# Tuning an antibody against a nucleotidyl transferase domain protein

The starting design is an antibody Fv that sits over a loop and neighboring helices of a bacterial polymerase nucleotidyl transferase domain-containing protein.

Target sequence: MNQSVAAKKELSSLTSSEREAVQEFARVLRERFGRMVREIILFGSRARGQGDRESDIDILIVMTNLSWEIKRTISELAAVENMKHGVLISTVRYNSATWENPVIKASPFGTAVREQGIWL

Starting design: VH: QVQLVQSGAEVKKPGASVKVSCKASGYTFTFDFINWMRQAPGQGLEWMGWIHPEFGVTTYADKFQGRVTFTLDTSISTAYMELSRLRSDDTAVYYCAREKVDPDIRIYLLIWGQGTLVTVSS VL: DVVMTQSPLSLPVTLGQPASISCRSSQSLRPRSFFSKLHWYLQKPGQSPQLLIYEISNRASGVPDRFSGSGSGTDFTLKISRVEAEDVGVYYCMQDQPDLITFGQGTKLEIK

Predicted complex (target, then binder):
């Protein structure tokens, strides 16, 4: 499936500025980290078609490897988008081994993201 | 001009180690993965793994796990591949290659080094 | 593990005639994964491999339009509409995933 078409259709709960910021954030993540990025998933109230401008835009990033330096860089990239577009992107980071762990998959968080998330 | 220039040919005895260098020029040595491949005489290409220059994160193909190590010296834009406990069937041309990452999720091995022949003989 | 199987492994061709090389993967290469892609490389005699076709059907810069790629799922094809002397070499298909790159065995193209 063409990622930009799917993201555009499923991001109707975001303003045009918020959609631009989220799409740019996904592009910048992939450009910076390449194949280390496994998944980028919008979740939370915005993925459910709810929330308002005061609600965070919650994004899960699943990485093949995750170090303190990588986490910091992801946060800095989100902060740049937040400042540039006036939005509230909040990130959650898991490595792929943890994200695929059966206990995490069955958790309330793991289940909710998989059922309600929007892949970017 | 973007280039990857590798160290010269080496002759080694079984049980030794070899360290091949791969010097990058003509681009910023921080964002693109460096992949290592080898090709035994008369045979096909075999992927050995990759390293990310900025973060030093590595992945090694299962066949080489435990014998290969990738390292960096970012001050001279150089990647290294070290293969230990050499055997005669490690005789091959070893290549480094720069991986291109495109924002539209296009990843391919764009620029290859010239290759380094490593001969392992008793 | 993803195994890439090429056929034929040896391909003698008369100058000016078409050539076709098949590549089959052991798993589907559908674009569900951002990094599960198929590419074609040419290694001319005495040279390093060079990119020919990326993402199934896109020609790399400087590659003549007599080269084309196609396929989906597990079956992929590289075609040369009219073989020229400069096309001699070994052709490899390659798939990639975040933690695994796999080459086909290679197809040696020779002029009869």
């Amino acid at each position: 499936m063409n990622q930009s078409v799917a993201a555009k259709k499923e991001l109707s709960s975001l303003t045009s500025s918020e959609r631009e910021a989220v799409q740019e954030f996904a592009r910048v993540l992939r450009e910076r980290f390449g194949r280390m990025v496994r998944e980028i998933i919008l979740f939370g109230s915005r993925a459910r078609g709810q929330g308002d401008r005061e609600s965070d835009i919650d994004i899960l990033i699943v990485m093949t490897n995750l170090s303190w330096e990588i986490k910091r860089t992801i946060s800095e990239l989100a902060a740049v988008e937040n400042m540039k577009h006036g939005v509230l992107i909040s990130t959650v980071r898991y490595n792929s081994a943890t994200w695929e762990n059966p206990v995490i998959k069955a958790s309330p968080f793991g289940t909710a993201v998989r059922e309600q998330g929007i892949w970017l | 001009q973007v280039q990857l220039v590798q160290s010269g040919a080496e002759v080694k005895k079984p049980g030794a180690s070899v360290k091949v260098s791969c010097k990058a020029s003509g681009y910023t040595f921080t964002f693109d993965f460096i992949n290592w491949m080898r090709q035994a005489p008369g045979q096909g290409l075999e992927w050995m793994g990759w390293i990310h220059p900025e973060f030093g994160v590595t992945t090694y193909a299962d066949k080489f796990q435990g014998r290969v190590t990738f390292t960096l010296d970012t001050s001279i834009s150089t990647a290294y591949m070290e293969l230990s406990r050499l055997r005669s069937d490690d005789t091959a041309v070893y290549y480094c290659a720069r991986e291109k990452v495109d924002p539209d999720i296009r990843i391919y091995l764009l620029i290859w080094g010239q290759g380094t022949l490593v001969t392992v003989s008793s | 593990d993803v195994v890439m199987t090429q056929s034929p492994l040896s391909l003698p061709v008369t100058l000016g005639q078409p050539a076709s090389i098949s590549c089959r993967s052991s798993q589907s290469l559908r674009p569900r994964s951002f990094f599960s892609k198929l590419h074609w490389y040419l290694q001319k005699p005495g040279q390093s491999p060079q990119l020919l076709i990326y993402e199934i059907s896109n020609r790399a810069s400087g590659v003549p339009d007599r080269f084309s790629g196609s396929g989906s799922g597990t079956d992929f094809t590289l075609k040369i509409s009219r073989v020229e002397a400069e096309d001699v070499g070994v052709y490899y298909c390659m798939q990639d995933q975040p933690d695994l790159i796999t080459f086909g065995q290679g197809t040696k193209l020779e002029i009869k």

All structures and binding effects here are computed, not measured. Residues are numbered sequentially along each chain, without an antibody numbering scheme.

Target Arg35 lies at the heart of the interface, forming salt bridges with heavy-chain Glu99 and light-chain Asp96. Heavy-chain Phe33, Trp50, His52 and Val57 gather around target Met36, while light-chain Phe34 and Pro98 meet target Arg30 and Arg38, respectively. Each trial modifies the baseline, the best design so far.

## Trial 1

Problem: Is light-chain F35W likely to make the antibody stickier toward the target?

Solution: No, binding is likely about the same. In CDR-L1, phenylalanine rests against target Gly34 and Arg35. Tryptophan trades the latter for target Val37 and Arg38 and hydrogen-bonds to the Val37 backbone. Gains and losses may cancel, and the baseline stays.

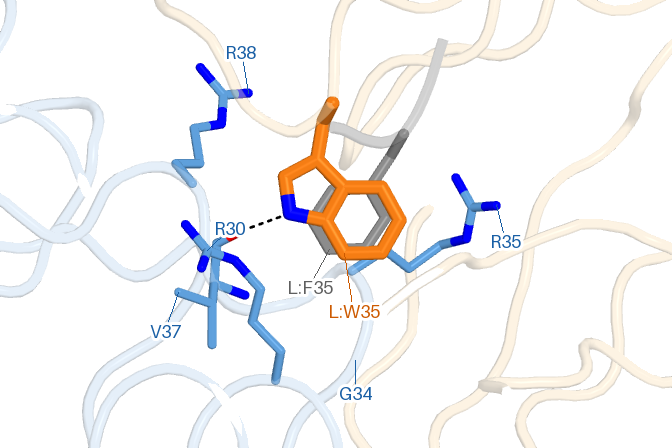
Light-chain F35W, old side chain in gray and new in orange, with target Gly34, Arg35, Val37 and Arg38 in blue. The close-ups each come from a single predicted structure, whose polar contacts are dashed; the text goes by what most predictions agree on, which may be fewer bonds.

## Trial 2

Problem: Is heavy-chain F31Y + light-chain F34W tolerated without loss of affinity?

Solution: Yes, and predicted affinity even improves. The CDR-H1 tyrosine adds a hydroxyl while keeping contact with target Arg32. The larger CDR-L1 ring still meets target Arg30 and now reaches Gly34. This trial cannot separate their effects, and both enter the baseline.

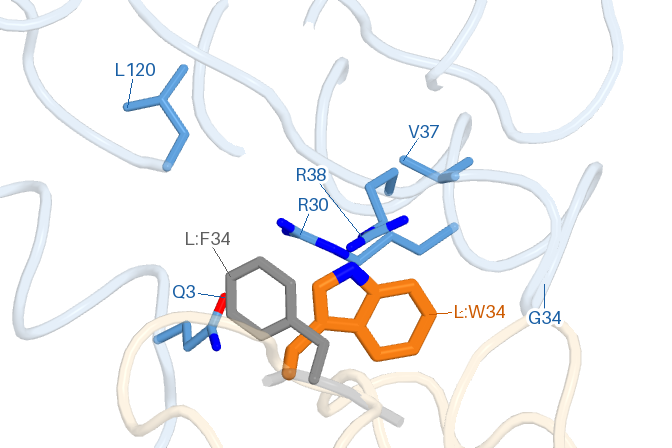
Light-chain F34W with target Arg30, Gly34, Val37 and Arg38.

## Trial 3

Problem: Which binds more tightly, heavy-chain F33I + light-chain W34F or the baseline?

Solution: The variant, by prediction. In CDR-H1, phenylalanine spans target Phe33 through Met36, whereas isoleucine touches only Gly34 and Arg35. Heavy-chain His52 gains contact with target Phe33, perhaps because a smaller neighbor leaves room. The light-chain reversion keeps target Arg30 and gives up Gly34. Both mutations carry forward, with neither credited alone.

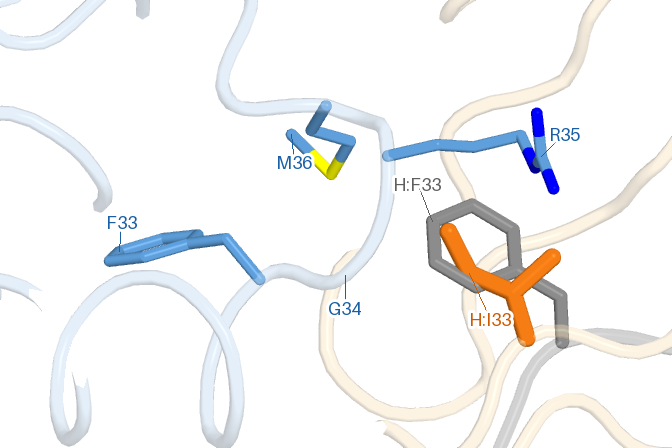
Heavy-chain F33I with target Phe33, Gly34, Arg35 and Met36.

## Trial 4

Problem: Is heavy-chain Y31W + light-chain D96E likely to make the antibody stickier?

Solution: No, likely less sticky. Tryptophan still leans on target Arg32, and the longer CDR-L3 acid keeps the salt bridge to target Arg35 while pressing against it. However, light-chain Phe34 loses target Arg30, suggesting that added bulk shifts the fit. Neither mutation is kept.

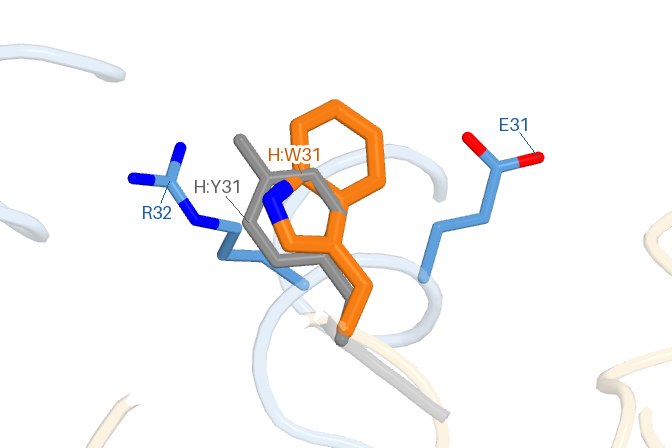
Heavy-chain Y31W with target Glu31 and Arg32.

## Trial 5

Problem: Is heavy-chain Y31F tolerated without loss of affinity?

Solution: No, predicted affinity falls. Both rings lie against target Arg32, so the contacts do not explain the difference. This reversion does isolate the hydroxyl as useful, and tyrosine stays.

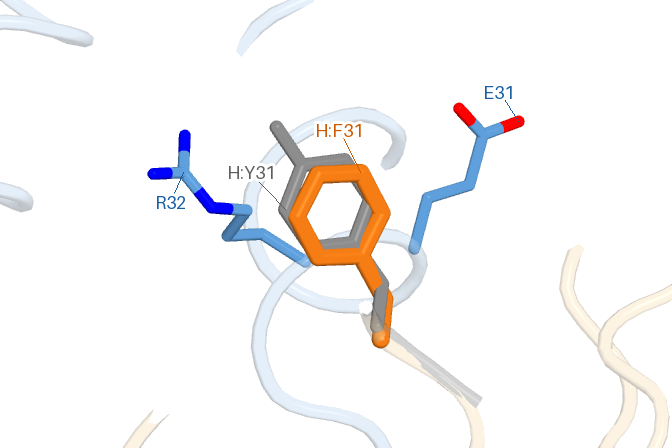
Heavy-chain Y31F with target Glu31 and Arg32.

## Trial 6

Problem: Compare heavy-chain I33E with the baseline: which binds more tightly?

Solution: The baseline is expected to. Glutamate preserves isoleucine's contacts with target Gly34 and Arg35 and adds a hydrogen bond to the Arg35 backbone. Stripping water from a charged group may cost more than that bond repays.

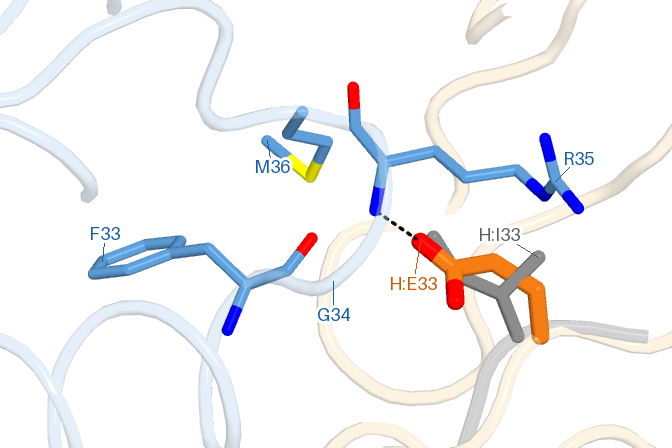
Heavy-chain I33E with target Phe33 through Met36.

## Trial 7

Problem: Is heavy-chain I33D + H52F likely to make the antibody stickier?

Solution: No, likely far less sticky. The pair puts a short acid where isoleucine meets target Gly34 and Arg35, and removes the CDR-H2 histidine that hydrogen-bonds to the target Arg32 backbone. The variant cannot be placed reliably, so its contacts are unknown. The baseline stands.

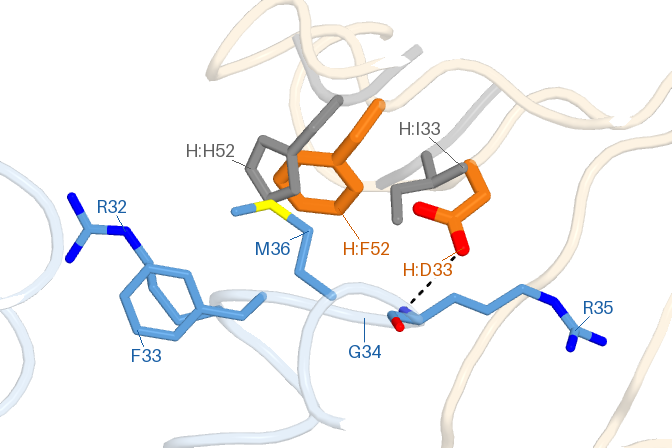
Heavy-chain I33D + H52F with target Arg32 through Met36.

## Trial 8

Problem: Is heavy-chain H52I tolerated without loss of affinity?

Solution: No, predicted affinity drops sharply. Histidine nestles against target Phe33 and Met36 while bonding to the Arg32 backbone. Isoleucine's side chain cannot hydrogen-bond, a plausible cause, though no dependable binding geometry emerges to check it. Histidine stays.

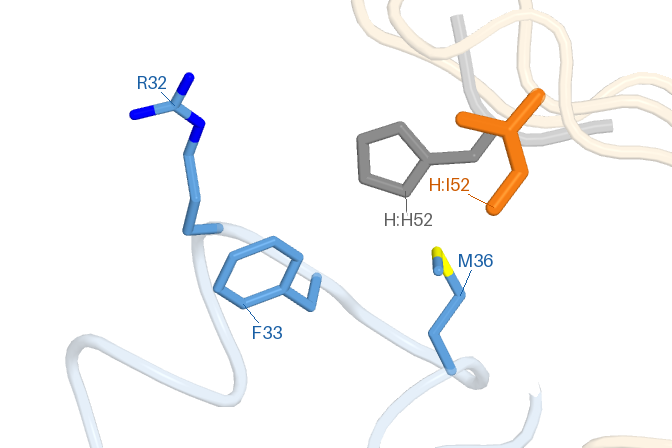
Heavy-chain H52I with target Arg32, Phe33 and Met36.

## Trial 9

Problem: Which binds more tightly, heavy-chain Y31H + W50D or the baseline?

Solution: The baseline, by a wide predicted margin. Histidine maintains contact with target Arg32. In CDR-H2, aspartate replaces tryptophan's cover over target Arg35 and Met36 with a salt bridge to Arg35. That arginine gains hydrogen bonds to heavy-chain Asn35 and the light-chain Pro98 backbone but loses its bridge to light-chain Asp96. The new polar contacts may be poor compensation for the lost ring.

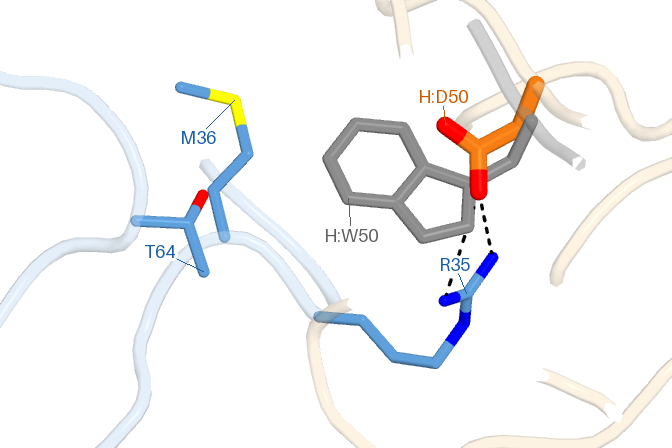
Heavy-chain W50D with target Arg35, Met36 and Thr64.

## Trial 10

Problem: Is heavy-chain I33R likely to make the antibody stickier?

Solution: No, likely much less sticky. Isoleucine sits against target Gly34 and Arg35, where a long, positive side chain could bring crowding and repulsion. The modelled complex is too uncertain to confirm this. Isoleucine remains.

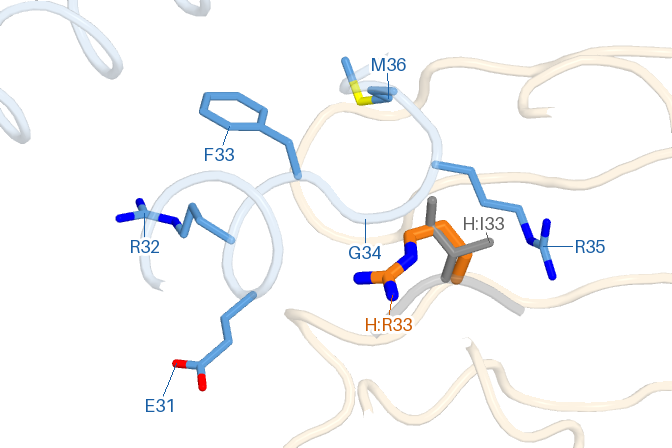
Heavy-chain I33R with target Glu31 through Met36.

## Trial 11

Problem: Is heavy-chain H52F + light-chain R32V tolerated without loss of affinity?

Solution: No, a large loss is predicted. Phenylalanine retains target Phe33 and Met36 but lacks histidine's bond to the target Arg32 backbone. In CDR-L1, arginine touches target Trp119, while the shorter valine finds no lasting partner. Either loss could matter, and both mutations are dropped.

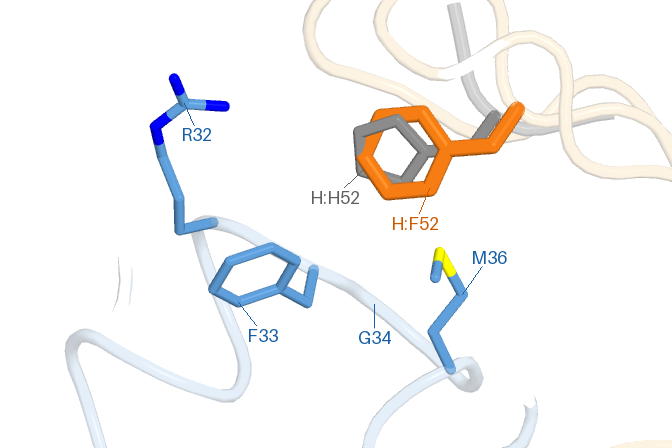
Heavy-chain H52F with target Arg32, Phe33, Gly34 and Met36.

## Trial 12

Problem: Compare light-chain F34Q + I101E with the baseline: which binds more tightly?

Solution: The prediction favors the baseline. Phenylalanine rests on target Arg30, whereas glutamine only grazes target Arg30, Glu39 and Leu120. In CDR-L3, glutamate keeps isoleucine's contact with target Arg35 and adds a salt bridge. That arginine already has acidic partners, so another may offer little.

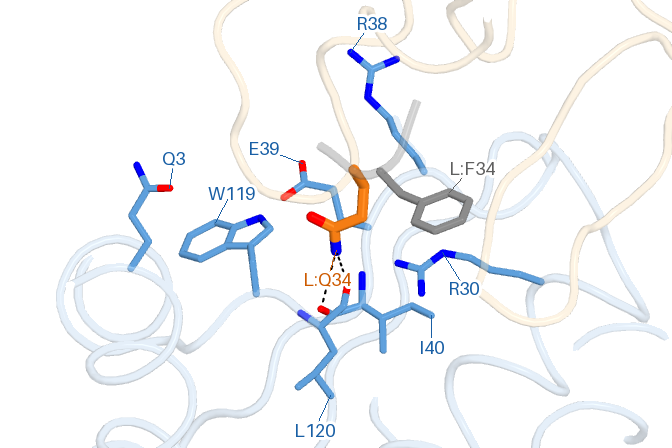
Light-chain F34Q with target Arg30, Glu39 and Leu120.

## Trial 13

Problem: Is light-chain P98W likely to make the antibody stickier?

Solution: No, likely less sticky. Proline's packing against target Arg38 gives way to a backbone hydrogen bond. Light-chain Asp99 gains target Thr64, but the light-chain Gln97 backbone loses its bond to target Arg35. Proline, whose rigidity may hold CDR-L3 in shape, is retained.

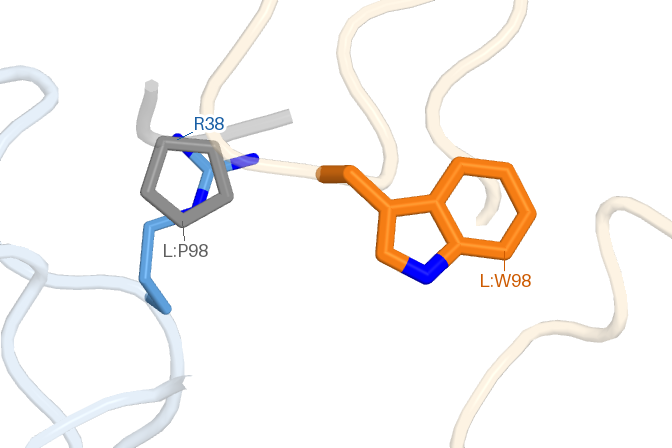
Light-chain P98W with target Arg38, the old binder overlaid on the new pose.

## Trial 14

Problem: Is heavy-chain I33Y tolerated without loss of affinity?

Solution: No, computed affinity falls steeply. Tyrosine hydrogen-bonds to the backbone of target Phe33 and Met36, and lies against Phe33 and Gly34 instead of Gly34 and Arg35. Meanwhile, heavy-chain Trp50 loses target Met36, and heavy-chain His52 loses target Phe33. The ring seems to crowd its neighbors, and the baseline holds.

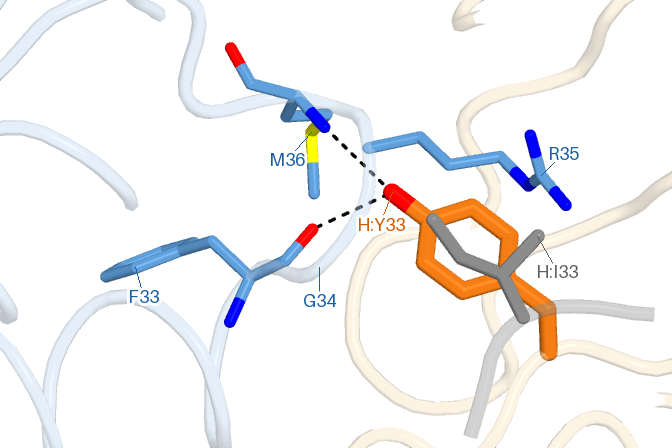
Heavy-chain I33Y with target Phe33 through Met36.

## Trial 15

Problem: Which binds more tightly, heavy-chain I33P + E99D or the baseline?

Solution: The baseline is predicted to bind far more tightly. Proline keeps target Arg35 but loses Gly34, while the shorter CDR-H3 acid still touches and bridges to Arg35. These modest changes do not explain so large a drop, though proline might strain CDR-H1.

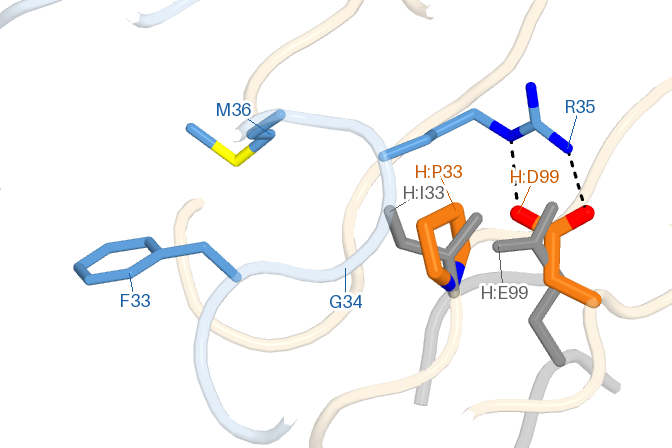
Heavy-chain I33P + E99D with target Phe33 through Met36.

## Trial 16

Problem: Is heavy-chain V101Y likely to make the antibody stickier?

Solution: Yes, likely stickier. In CDR-H3, valine reaches only target Arg30, while tyrosine spreads along the helix over Arg27, Arg30 and Glu31. Their long side chains probably offer the ring a good surface. Heavy-chain Phe55 also gains target Met36, and light-chain Arg32 hydrogen-bonds to the target Arg114 backbone. This variant becomes the baseline.

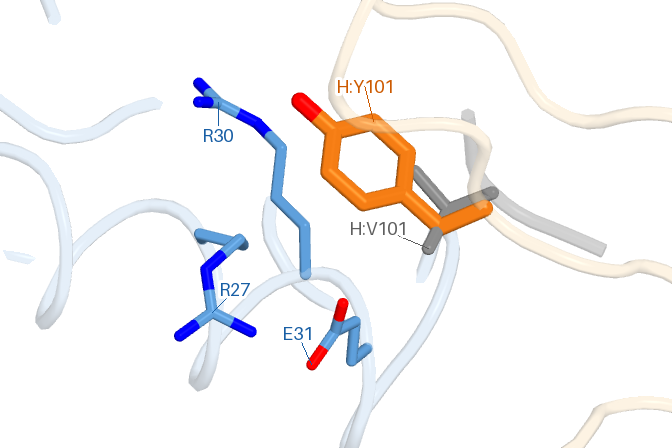
Heavy-chain V101Y with target Arg27, Arg30 and Glu31.

## What the target wants

The best design carries heavy-chain F31Y + F33I + V101Y with the starting light chain. It has a confidently modelled interface and is predicted to bind far better than the start.

Final design: VH: QVQLVQSGAEVKKPGASVKVSCKASGYTFTYDIINWMRQAPGQGLEWMGWIHPEFGVTTYADKFQGRVTFTLDTSISTAYMELSRLRSDDTAVYYCAREKYDPDIRIYLLIWGQGTLVTVSS VL: DVVMTQSPLSLPVTLGQPASISCRSSQSLRPRSFFSKLHWYLQKPGQSPQLLIYEISNRASGVPDRFSGSGSGTDFTLKISRVEAEDVGVYYCMQDQPDLITFGQGTKLEIK

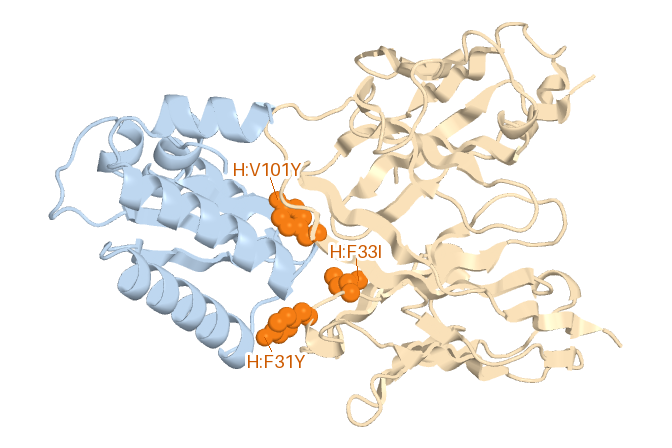
The final complex, target pale blue and antibody pale orange, with side chains that differ from the start as orange spheres.

The predictions favor enclosing target Arg35 with acids at heavy-chain 99 and light-chain 96, supported by the rings of heavy-chain Trp50 and Tyr108 and light-chain Phe35. Along the same target loop, they favor a medium-sized, nonpolar isoleucine at heavy-chain 33, a hydrogen-bonding histidine at heavy-chain 52, and hydrophobic cover from heavy-chain Phe55. Against the adjoining helix, they favor aromatic side chains: heavy-chain Tyr31 and Tyr101 and light-chain Phe34.

They disfavor charge or a bulky ring at heavy-chain 33, replacing heavy-chain His52 or light-chain Pro98, and sacrificing close packing for an extra hydrogen bond or salt bridge.